Engineer: The target is a viral type-2 restriction enzyme, or possibly one domain of it: MVKTMTIDEAAKYLRENGVKISKETLSDGIQAEKLPFGVCIETGRSRVFMIFKRLVDKWLEEREEL
The starting antibody Fv, numbered sequentially along each chain, is: VH: QVQLQESGPGLVKPSETLSLTCTVSGGGRDINYRSYGWIRQPPGKGLEWIGSIDYEGNPSYNPSLKSRVTISVDTSKNQFSLKMNSMTAADTAVYYCARLRVIRSDYDPGKTSAVFRYWGQGTLVTVSS VL: QSALTQPPSVSGAPGQRVAISCTGSSANIGATNLVHWYQQLPRTAPKLLIYGNDERPSGVPDRFSGSQSGTSASLVITGLQPEDEADYFCQSHDTSLNAHVFGTGTKVTVL

Folding the sequences together gives this model.
Amino acid sequence: MVKTMTIDEAAKYLRENGVKISKETLSDGIQAEKLPFGVCIETGRSRVFMIFKRLVDKWLEEREEL
Amino acid sequence: QVQLQESGPGLVKPSETLSLTCTVSGGGRDINYRSYGWIRQPPGKGLEWIGSIDYEGNPSYNPSLKSRVTISVDTSKNQFSLKMNSMTAADTAVYYCARLRVIRSDYDPGKTSAVFRYWGQGTLVTVSS
Amino acid sequence: QSALTQPPSVSGAPGQRVAISCTGSSANIGATNLVHWYQQLPRTAPKLLIYGNDERPSGVPDRFSGSQSGTSASLVITGLQPEDEADYFCQSHDTSLNAHVFGTGTKVTVL
């Protein structure tokens, strides 16, 4: 099963693990394709985000070496 | 690489207070924005979580110990500390500090699990009269 | 008192497969309670081996694997090597205690 997170959930999860990021920065980063764990679908004046928890976890593990 | 090093007395008298410090170094990391914990291991025995402090400075403690344990952070020194009151012979153990990774369940994101990702080398504390 | 039970010891010859069980309850192992595993070599600190039931951190060989089913978890070592001789501990969060709990520990002996 593919598990997704909301922007609010992902931002909190990232901060709990030492990534200083605002919800706005997270949203913009996904939309600009600078963060590899989510996609942004623009629908007129709205943005829809899908953030994949397994990809967040993998990204966090890669960052533990920093 | 992040490194953690425990420091403090190796010998504590019964009824006295243990005071340990963990110094976080390496990797160029500020101690802020991370979670840390204390774990102990009596000689030849298993591991017991003592308590943790989260990235916002909120502590949590093992219920069996919480009446006598305090964990705090000194960000200016990149250190966090353990104080444990009323020590007895049963508290003789190797004391480890660790940096945590917080993991949440896929099925209940409100539930928190701690992973003790990096450990100090441990310091033996003996409680003896 | 440990909330998670492990066999005290298991053994295998070099190249063999060993499995270590970690038995808990619905309060500490299940769909929402993740299990983590640590290796402790003699006179050293524990080292993270498996997290989140089945994930390997960077640097852990793929001969180590974890799984969870019901109220139990399992660590499997394939291709057993002499350097795998160590104590192994599982760990989870217990929701009724609101505490992190460790298993009783398993000594792996390489014959």

Analyst: All structures and binding outcomes here are computed predictions, not laboratory measurements.

Engineer: The first variant has phenylalanine in place of H:Arg29 in CDR-H1, asparagine in place of H:Arg117 in CDR-H3 and histidine in place of framework L:Tyr51. What happens?

Analyst: The starting antibody has no reliable placement, so their original contacts are unknown. The variant is predicted to bind worse. Its placement is also uncertain, leaving the drop unexplained.

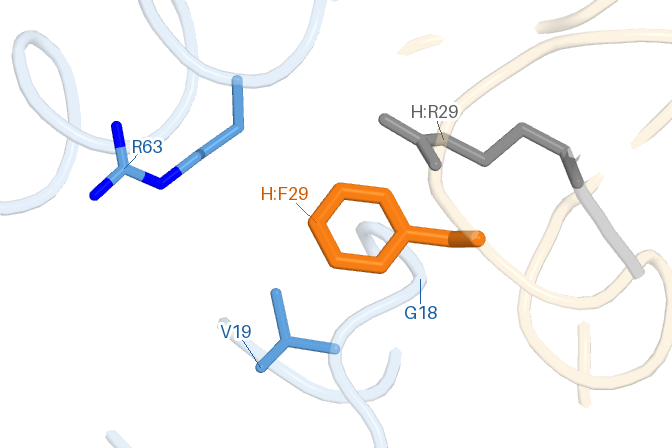
Phenylalanine replacing H:Arg29 near target Gly18, Val19 and Arg63, with the old binder overlaid on the new pose (old side chain gray, new orange, target blue). These views use one predicted model apiece and draw its polar contacts as dashes; the description keeps to bonds found in a majority of the models.

Engineer: What about threonine in place of H:Arg34, serine in place of H:Tyr118 and histidine in place of L:Tyr51?

Analyst: Again the old contacts are unknown. Predicted affinity is about unchanged, so the parent stays. The new residues only graze the target's Gly18, Glu64 and Glu61, respectively.

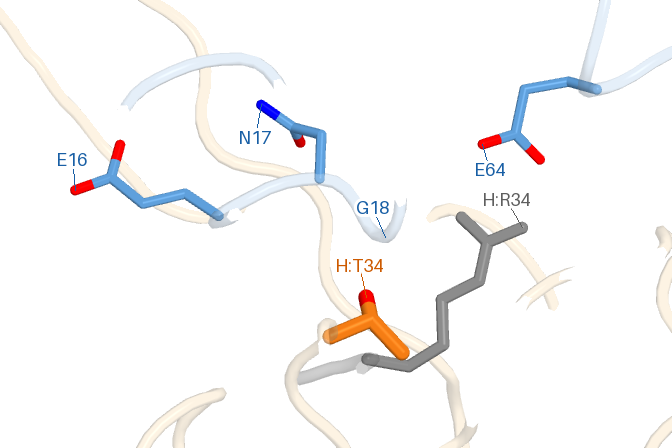
Threonine replacing H:Arg34, with target Glu16, Asn17, Gly18 and Glu64.

Engineer: And valine in place of H:Tyr55, in CDR-H2?

Analyst: The tyrosine has no dependable contacts to compare. This variant is predicted to bind better and becomes the parent. Valine rests against the target's Glu16, and its compact shape may let the loop settle closer.

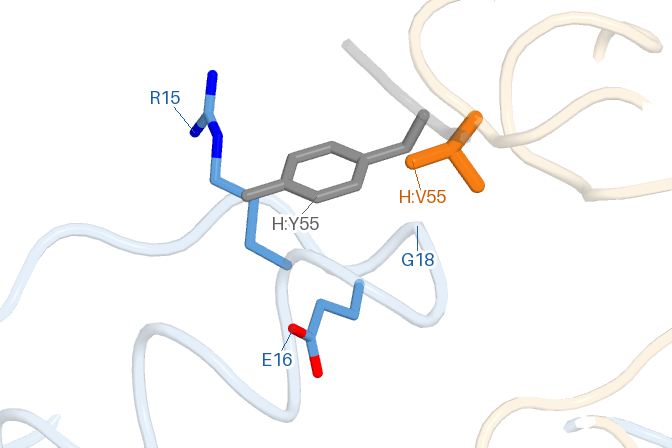
Valine replacing H:Tyr55, with target Arg15, Glu16 and Gly18.

Engineer: How does tryptophan in place of H:Arg104, in CDR-H3, fare?

Analyst: The arginine salt-bridges to the target's Glu16 and leans on Tyr13, while its backbone hydrogen-bonds to Tyr13 and Lys53. Predicted affinity is higher, and the substitution is carried forward. Tryptophan keeps the backbone bonds, hydrogen-bonds to Glu16 and spreads across Met5, Glu9, Lys12, Tyr13 and Glu16. Covering that helical surface probably outweighs the lost salt bridge.

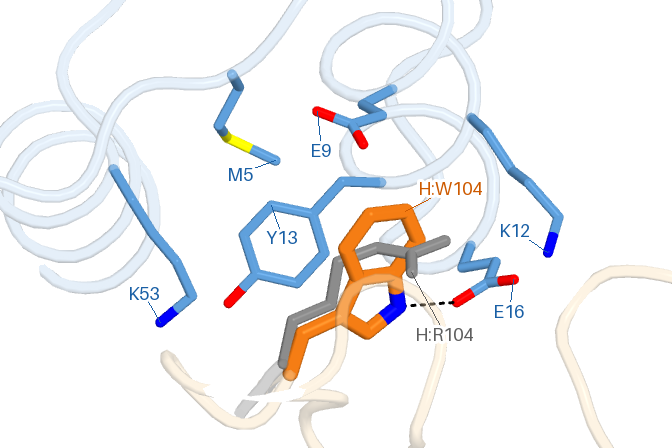
Tryptophan replacing H:Arg104, with target Met5, Glu9, Lys12, Tyr13, Glu16 and Lys53.

Engineer: What does aspartate in place of H:Asn32 do?

Analyst: This CDR-H1 asparagine just brushes the target's Lys20. The substitution is predicted to be harmless but no help, and is dropped. Aspartate finds no lasting partner, suggesting a peripheral position.

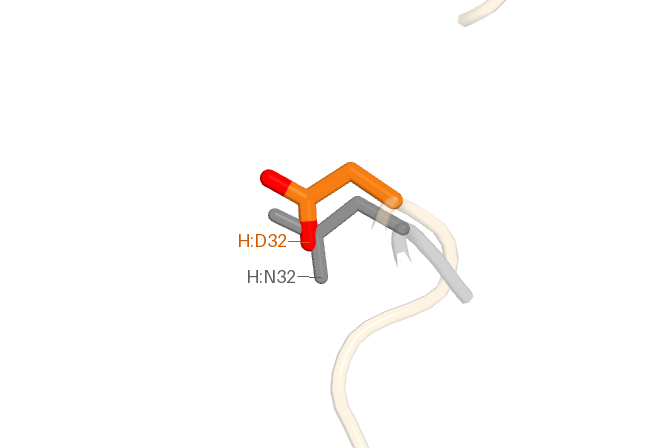
Aspartate replacing H:Asn32, with no target residue near enough to draw.

Engineer: In CDR-L2, what about leucine in place of L:Glu55?

Analyst: The glutamate forms a salt bridge with the target's Arg54. The variant is predicted to bind about as well, and the parent stands. Leucine makes no persistent contact, so that bridge seems dispensable.

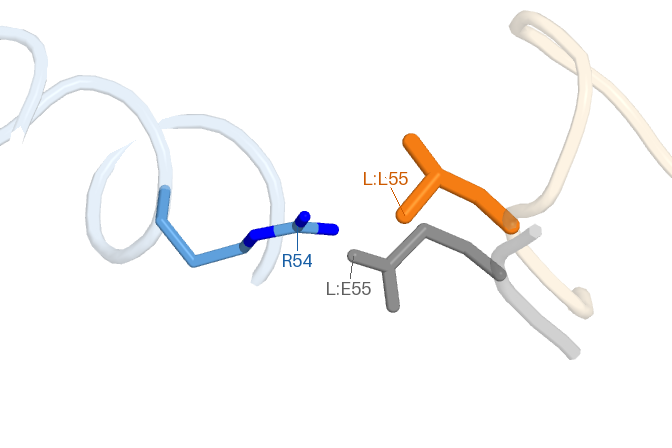
Leucine replacing L:Glu55, with target Arg54.

Engineer: And alanine in place of H:Tyr33?

Analyst: The tyrosine lies against the target's Lys20. Predicted affinity hardly moves, so the parent is retained. Alanine only skims Asn17 and Gly18; the ring apparently contributes little in this parent.

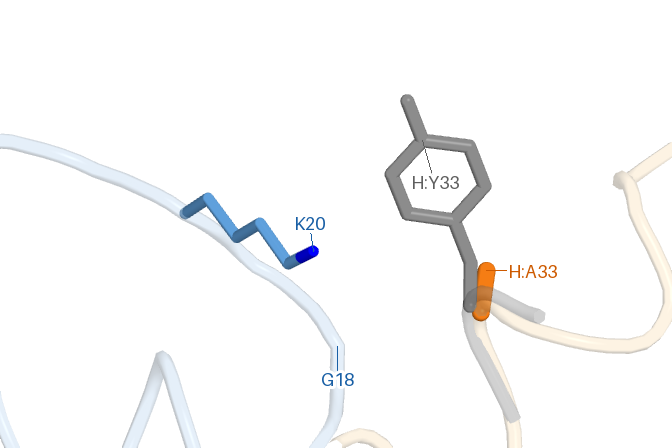
Alanine replacing H:Tyr33, with target Gly18 and Lys20.

Engineer: Suppose CDR-H3 has methionine in place of H:Arg101.

Analyst: That arginine salt-bridges to the target's Asp57 and Glu61, hydrogen-bonds to the Asp57 backbone and touches Glu64. The variant is predicted to bind far worse and is discarded. It has no convincing placement, probably because methionine offers length without the charge and hydrogen-bond donors that suit this acidic helix.

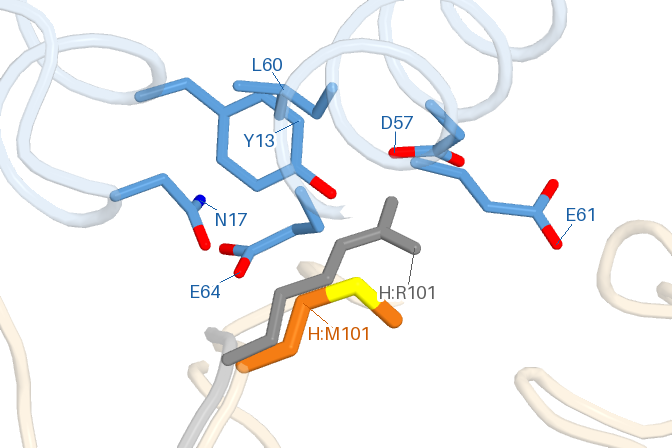
Methionine replacing H:Arg101, with target Tyr13, Asn17, Asp57, Leu60, Glu61 and Glu64.

Engineer: Next come tyrosine in place of H:Glu56, tyrosine in place of H:Arg99 and alanine in place of H:Arg117.

Analyst: H:Glu56 has no regular partner. H:Arg99 binds the target's Glu64 through a salt bridge and a backbone hydrogen bond, while H:Arg117 pairs with Glu61 and touches Glu64. Predicted affinity is much lower, so none is kept. The placement becomes unreliable. Losing two positive charges is a plausible cause, though the substitutions cannot be judged separately.

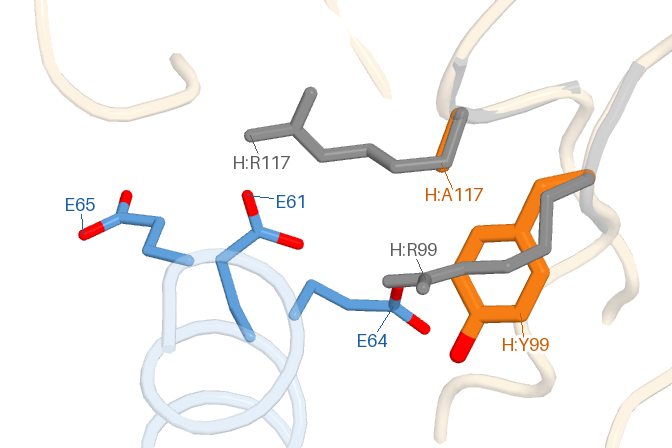
Tyrosine replacing H:Arg99 and alanine replacing H:Arg117, overlaid on the parent's pose, with target Glu61, Glu64 and Glu65.

Engineer: What about glutamate in place of H:Tyr118?

Analyst: The tyrosine sits against the target's Glu64 and hydrogen-bonds to its backbone. The substitution is predicted to be very harmful and is rejected. No clear pose remains, perhaps because it trades a ring for a negative charge beside Glu64 and Glu65.

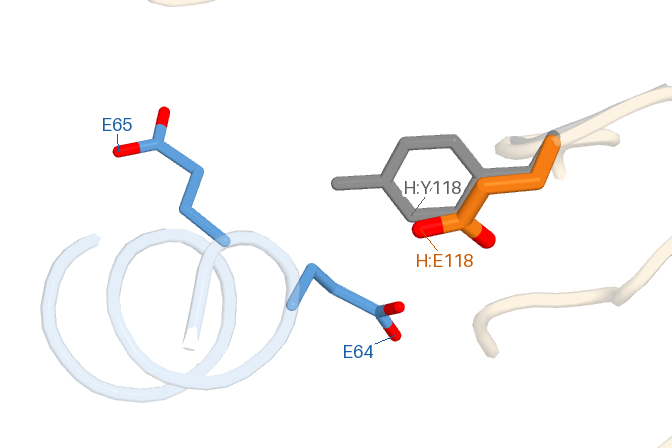
Glutamate replacing H:Tyr118, overlaid on the parent's pose, with target Glu64 and Glu65.

Engineer: And glutamine in place of H:Arg117, on its own?

Analyst: The arginine, as before, pairs with the target's Glu61 and touches Glu64. This variant is predicted to bind worse, so arginine stays. Glutamine scarcely reaches Glu64, and H:Arg101 also loses its bridge to Glu61. Positive charge here seems to support the neighbouring contacts too.

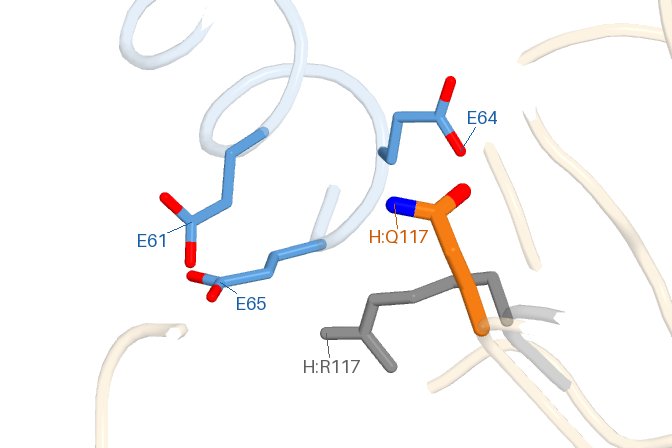
Glutamine replacing H:Arg117, with target Glu61, Glu64 and Glu65.

Engineer: What follows from glycine in place of H:Asp106?

Analyst: This CDR-H3 aspartate touches the target's Lys3 and salt-bridges to Lys53, though it also lies near the like-charged Asp57. Predicted affinity is far lower, and the parent stays. Glycine makes only glancing contact with the lysines, and H:Trp104 loses its backbone bond to Tyr13. Both the missing charge and a floppier loop could contribute.

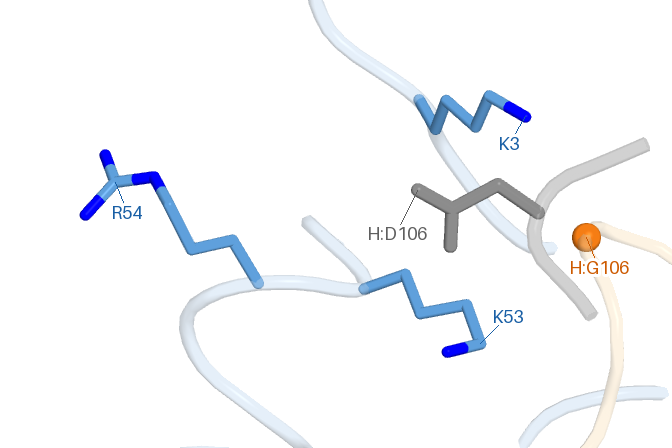
Glycine replacing H:Asp106, with target Lys3, Lys53 and Arg54.

Engineer: How about tyrosine in place of H:Trp104?

Analyst: Tryptophan covers the target's Met5, Glu9, Lys12, Tyr13 and Glu16. The substitution is predicted to be harmful and is not adopted. Tyrosine keeps the backbone bonds and hydrogen-bonds to Lys12 and Glu16, but no longer covers Met5 or Glu9. As with arginine, the narrower footprint is the likely shortcoming.

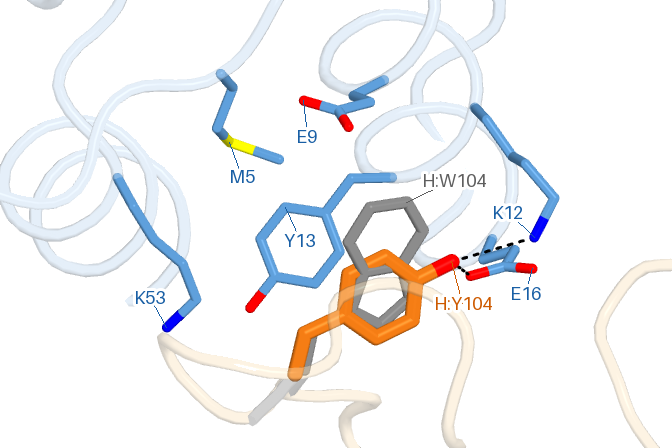
Tyrosine replacing H:Trp104, with target Met5, Glu9, Lys12, Tyr13, Glu16 and Lys53.

Engineer: Now take tyrosine in place of H:Arg34, alanine in place of H:Val115 and leucine in place of L:Glu55.

Analyst: H:Arg34 salt-bridges to the target's Glu64 and hydrogen-bonds to the Arg63 backbone. H:Val115 has no stable contact, and L:Glu55 pairs with Arg54. The combination is predicted to bind better and becomes the parent.

H:Tyr34 nestles against Asn17 and Gly18, L:Leu55 meets Asp57, and H:Ala115 stays clear. H:Tyr33 gains a backbone-to-backbone bond with Gly18, and H:Arg101 gains a hydrogen bond to Tyr13 while losing some helix contacts. A closer fit around Gly18 may explain the gain, but no single substitution can be credited, and leucine alone was neutral.

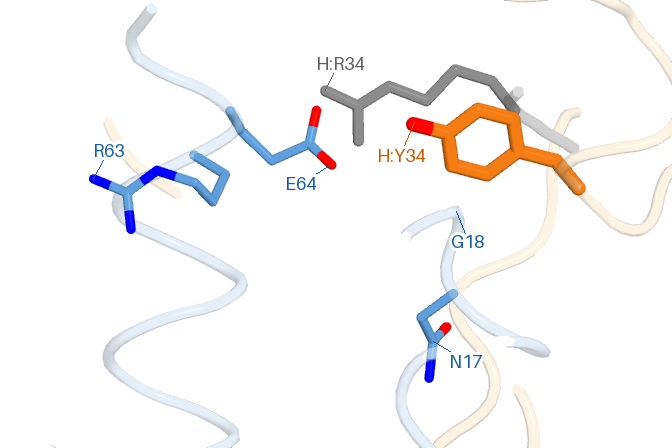
Tyrosine replacing H:Arg34, with target Asn17, Gly18, Arg63 and Glu64.

Engineer: What of glutamate in place of H:Arg99, lysine in place of H:Asp106 and phenylalanine in place of L:Asp54?

Analyst: H:Arg99 pairs with the target's Glu64, H:Asp106 touches Lys3, and L:Asp54 pairs with Arg54. The variant is predicted to bind much worse and is set aside. H:Glu99 has no steady partner, L:Phe54 only brushes Arg54, and H:Lys106 bridges to Glu9 in a shifted pose. The new bridge probably cannot offset the two lost, though individual effects are unresolved.

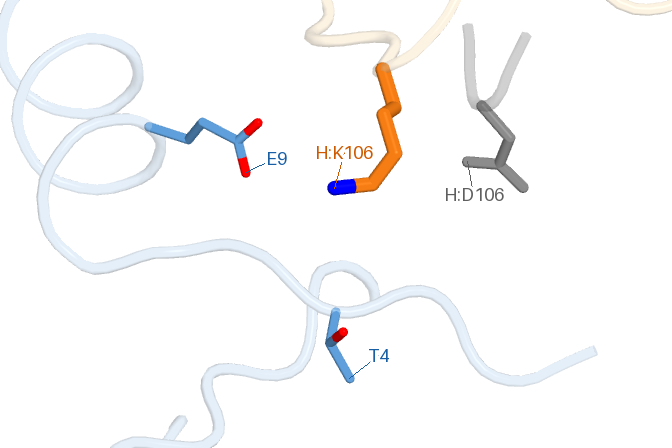
Lysine replacing H:Asp106, with the old binder overlaid on the new pose and target Thr4 and Glu9 drawn.

Engineer: And alanine in place of L:Ser58?

Analyst: This CDR-L2 serine hydrogen-bonds to the target's Glu61 and Glu65. Predicted affinity is much the same, so the parent stays. Alanine retains the backbone bond to Glu61 and contact with Glu65, while H:Asp106 regains its bridge to Lys53. The hydroxyl appears optional.

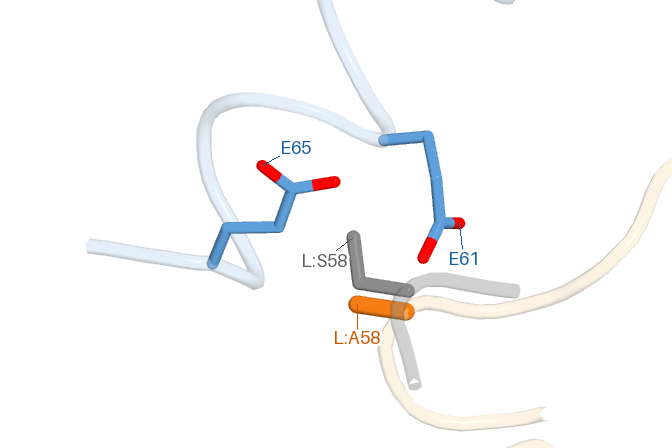
Alanine replacing L:Ser58, with target Glu61 and Glu65.

Engineer: Which design is best overall?

Analyst: The one carrying H:Val55, H:Trp104, H:Tyr34, H:Ala115 and L:Leu55. It is predicted to bind far better than the start, with a confidently modelled interface: VH: QVQLQESGPGLVKPSETLSLTCTVSGGGRDINYYSYGWIRQPPGKGLEWIGSIDVEGNPSYNPSLKSRVTISVDTSKNQFSLKMNSMTAADTAVYYCARLRVIWSDYDPGKTSAAFRYWGQGTLVTVSS VL: QSALTQPPSVSGAPGQRVAISCTGSSANIGATNLVHWYQQLPRTAPKLLIYGNDLRPSGVPDRFSGSQSGTSASLVITGLQPEDEADYFCQSHDTSLNAHVFGTGTKVTVL

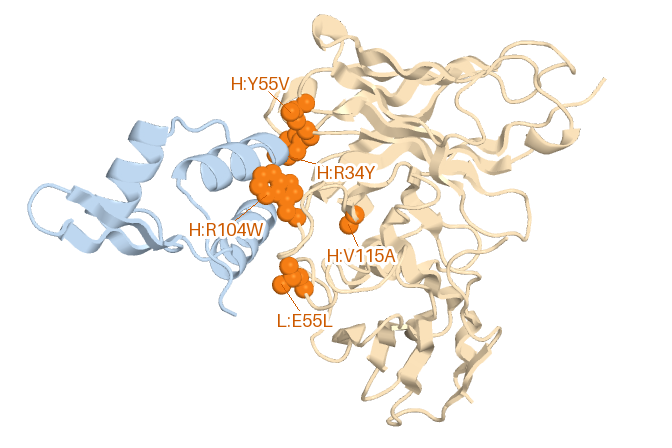
The final complex, with the target pale blue, the binder pale orange and side chains that differ from the start as orange spheres.

Engineer: So what does this target want from a binder?

Analyst: The predictions favor positive charge along the target's acidic helix, with H:Arg101 at Asp57, H:Arg117 at Glu61 and, less directly tested, H:Arg99 at Glu64. They favor a broad aromatic, H:Trp104, over the Met5 and Tyr13 patch, compact H:Val55 beside Glu16, and H:Asp106 near Lys3 and Lys53. H:Tyr118 suits Glu64, and H:Tyr34 fits against Asn17 and Gly18, though its own contribution is uncertain.

They argue against neutralizing the CDR-H3 arginines, putting an acid at H:118, shrinking H:Trp104 or stripping H:Asp106 to glycine. H:32, H:33, L:55 and L:58 look more forgiving, at least for the substitutions tried.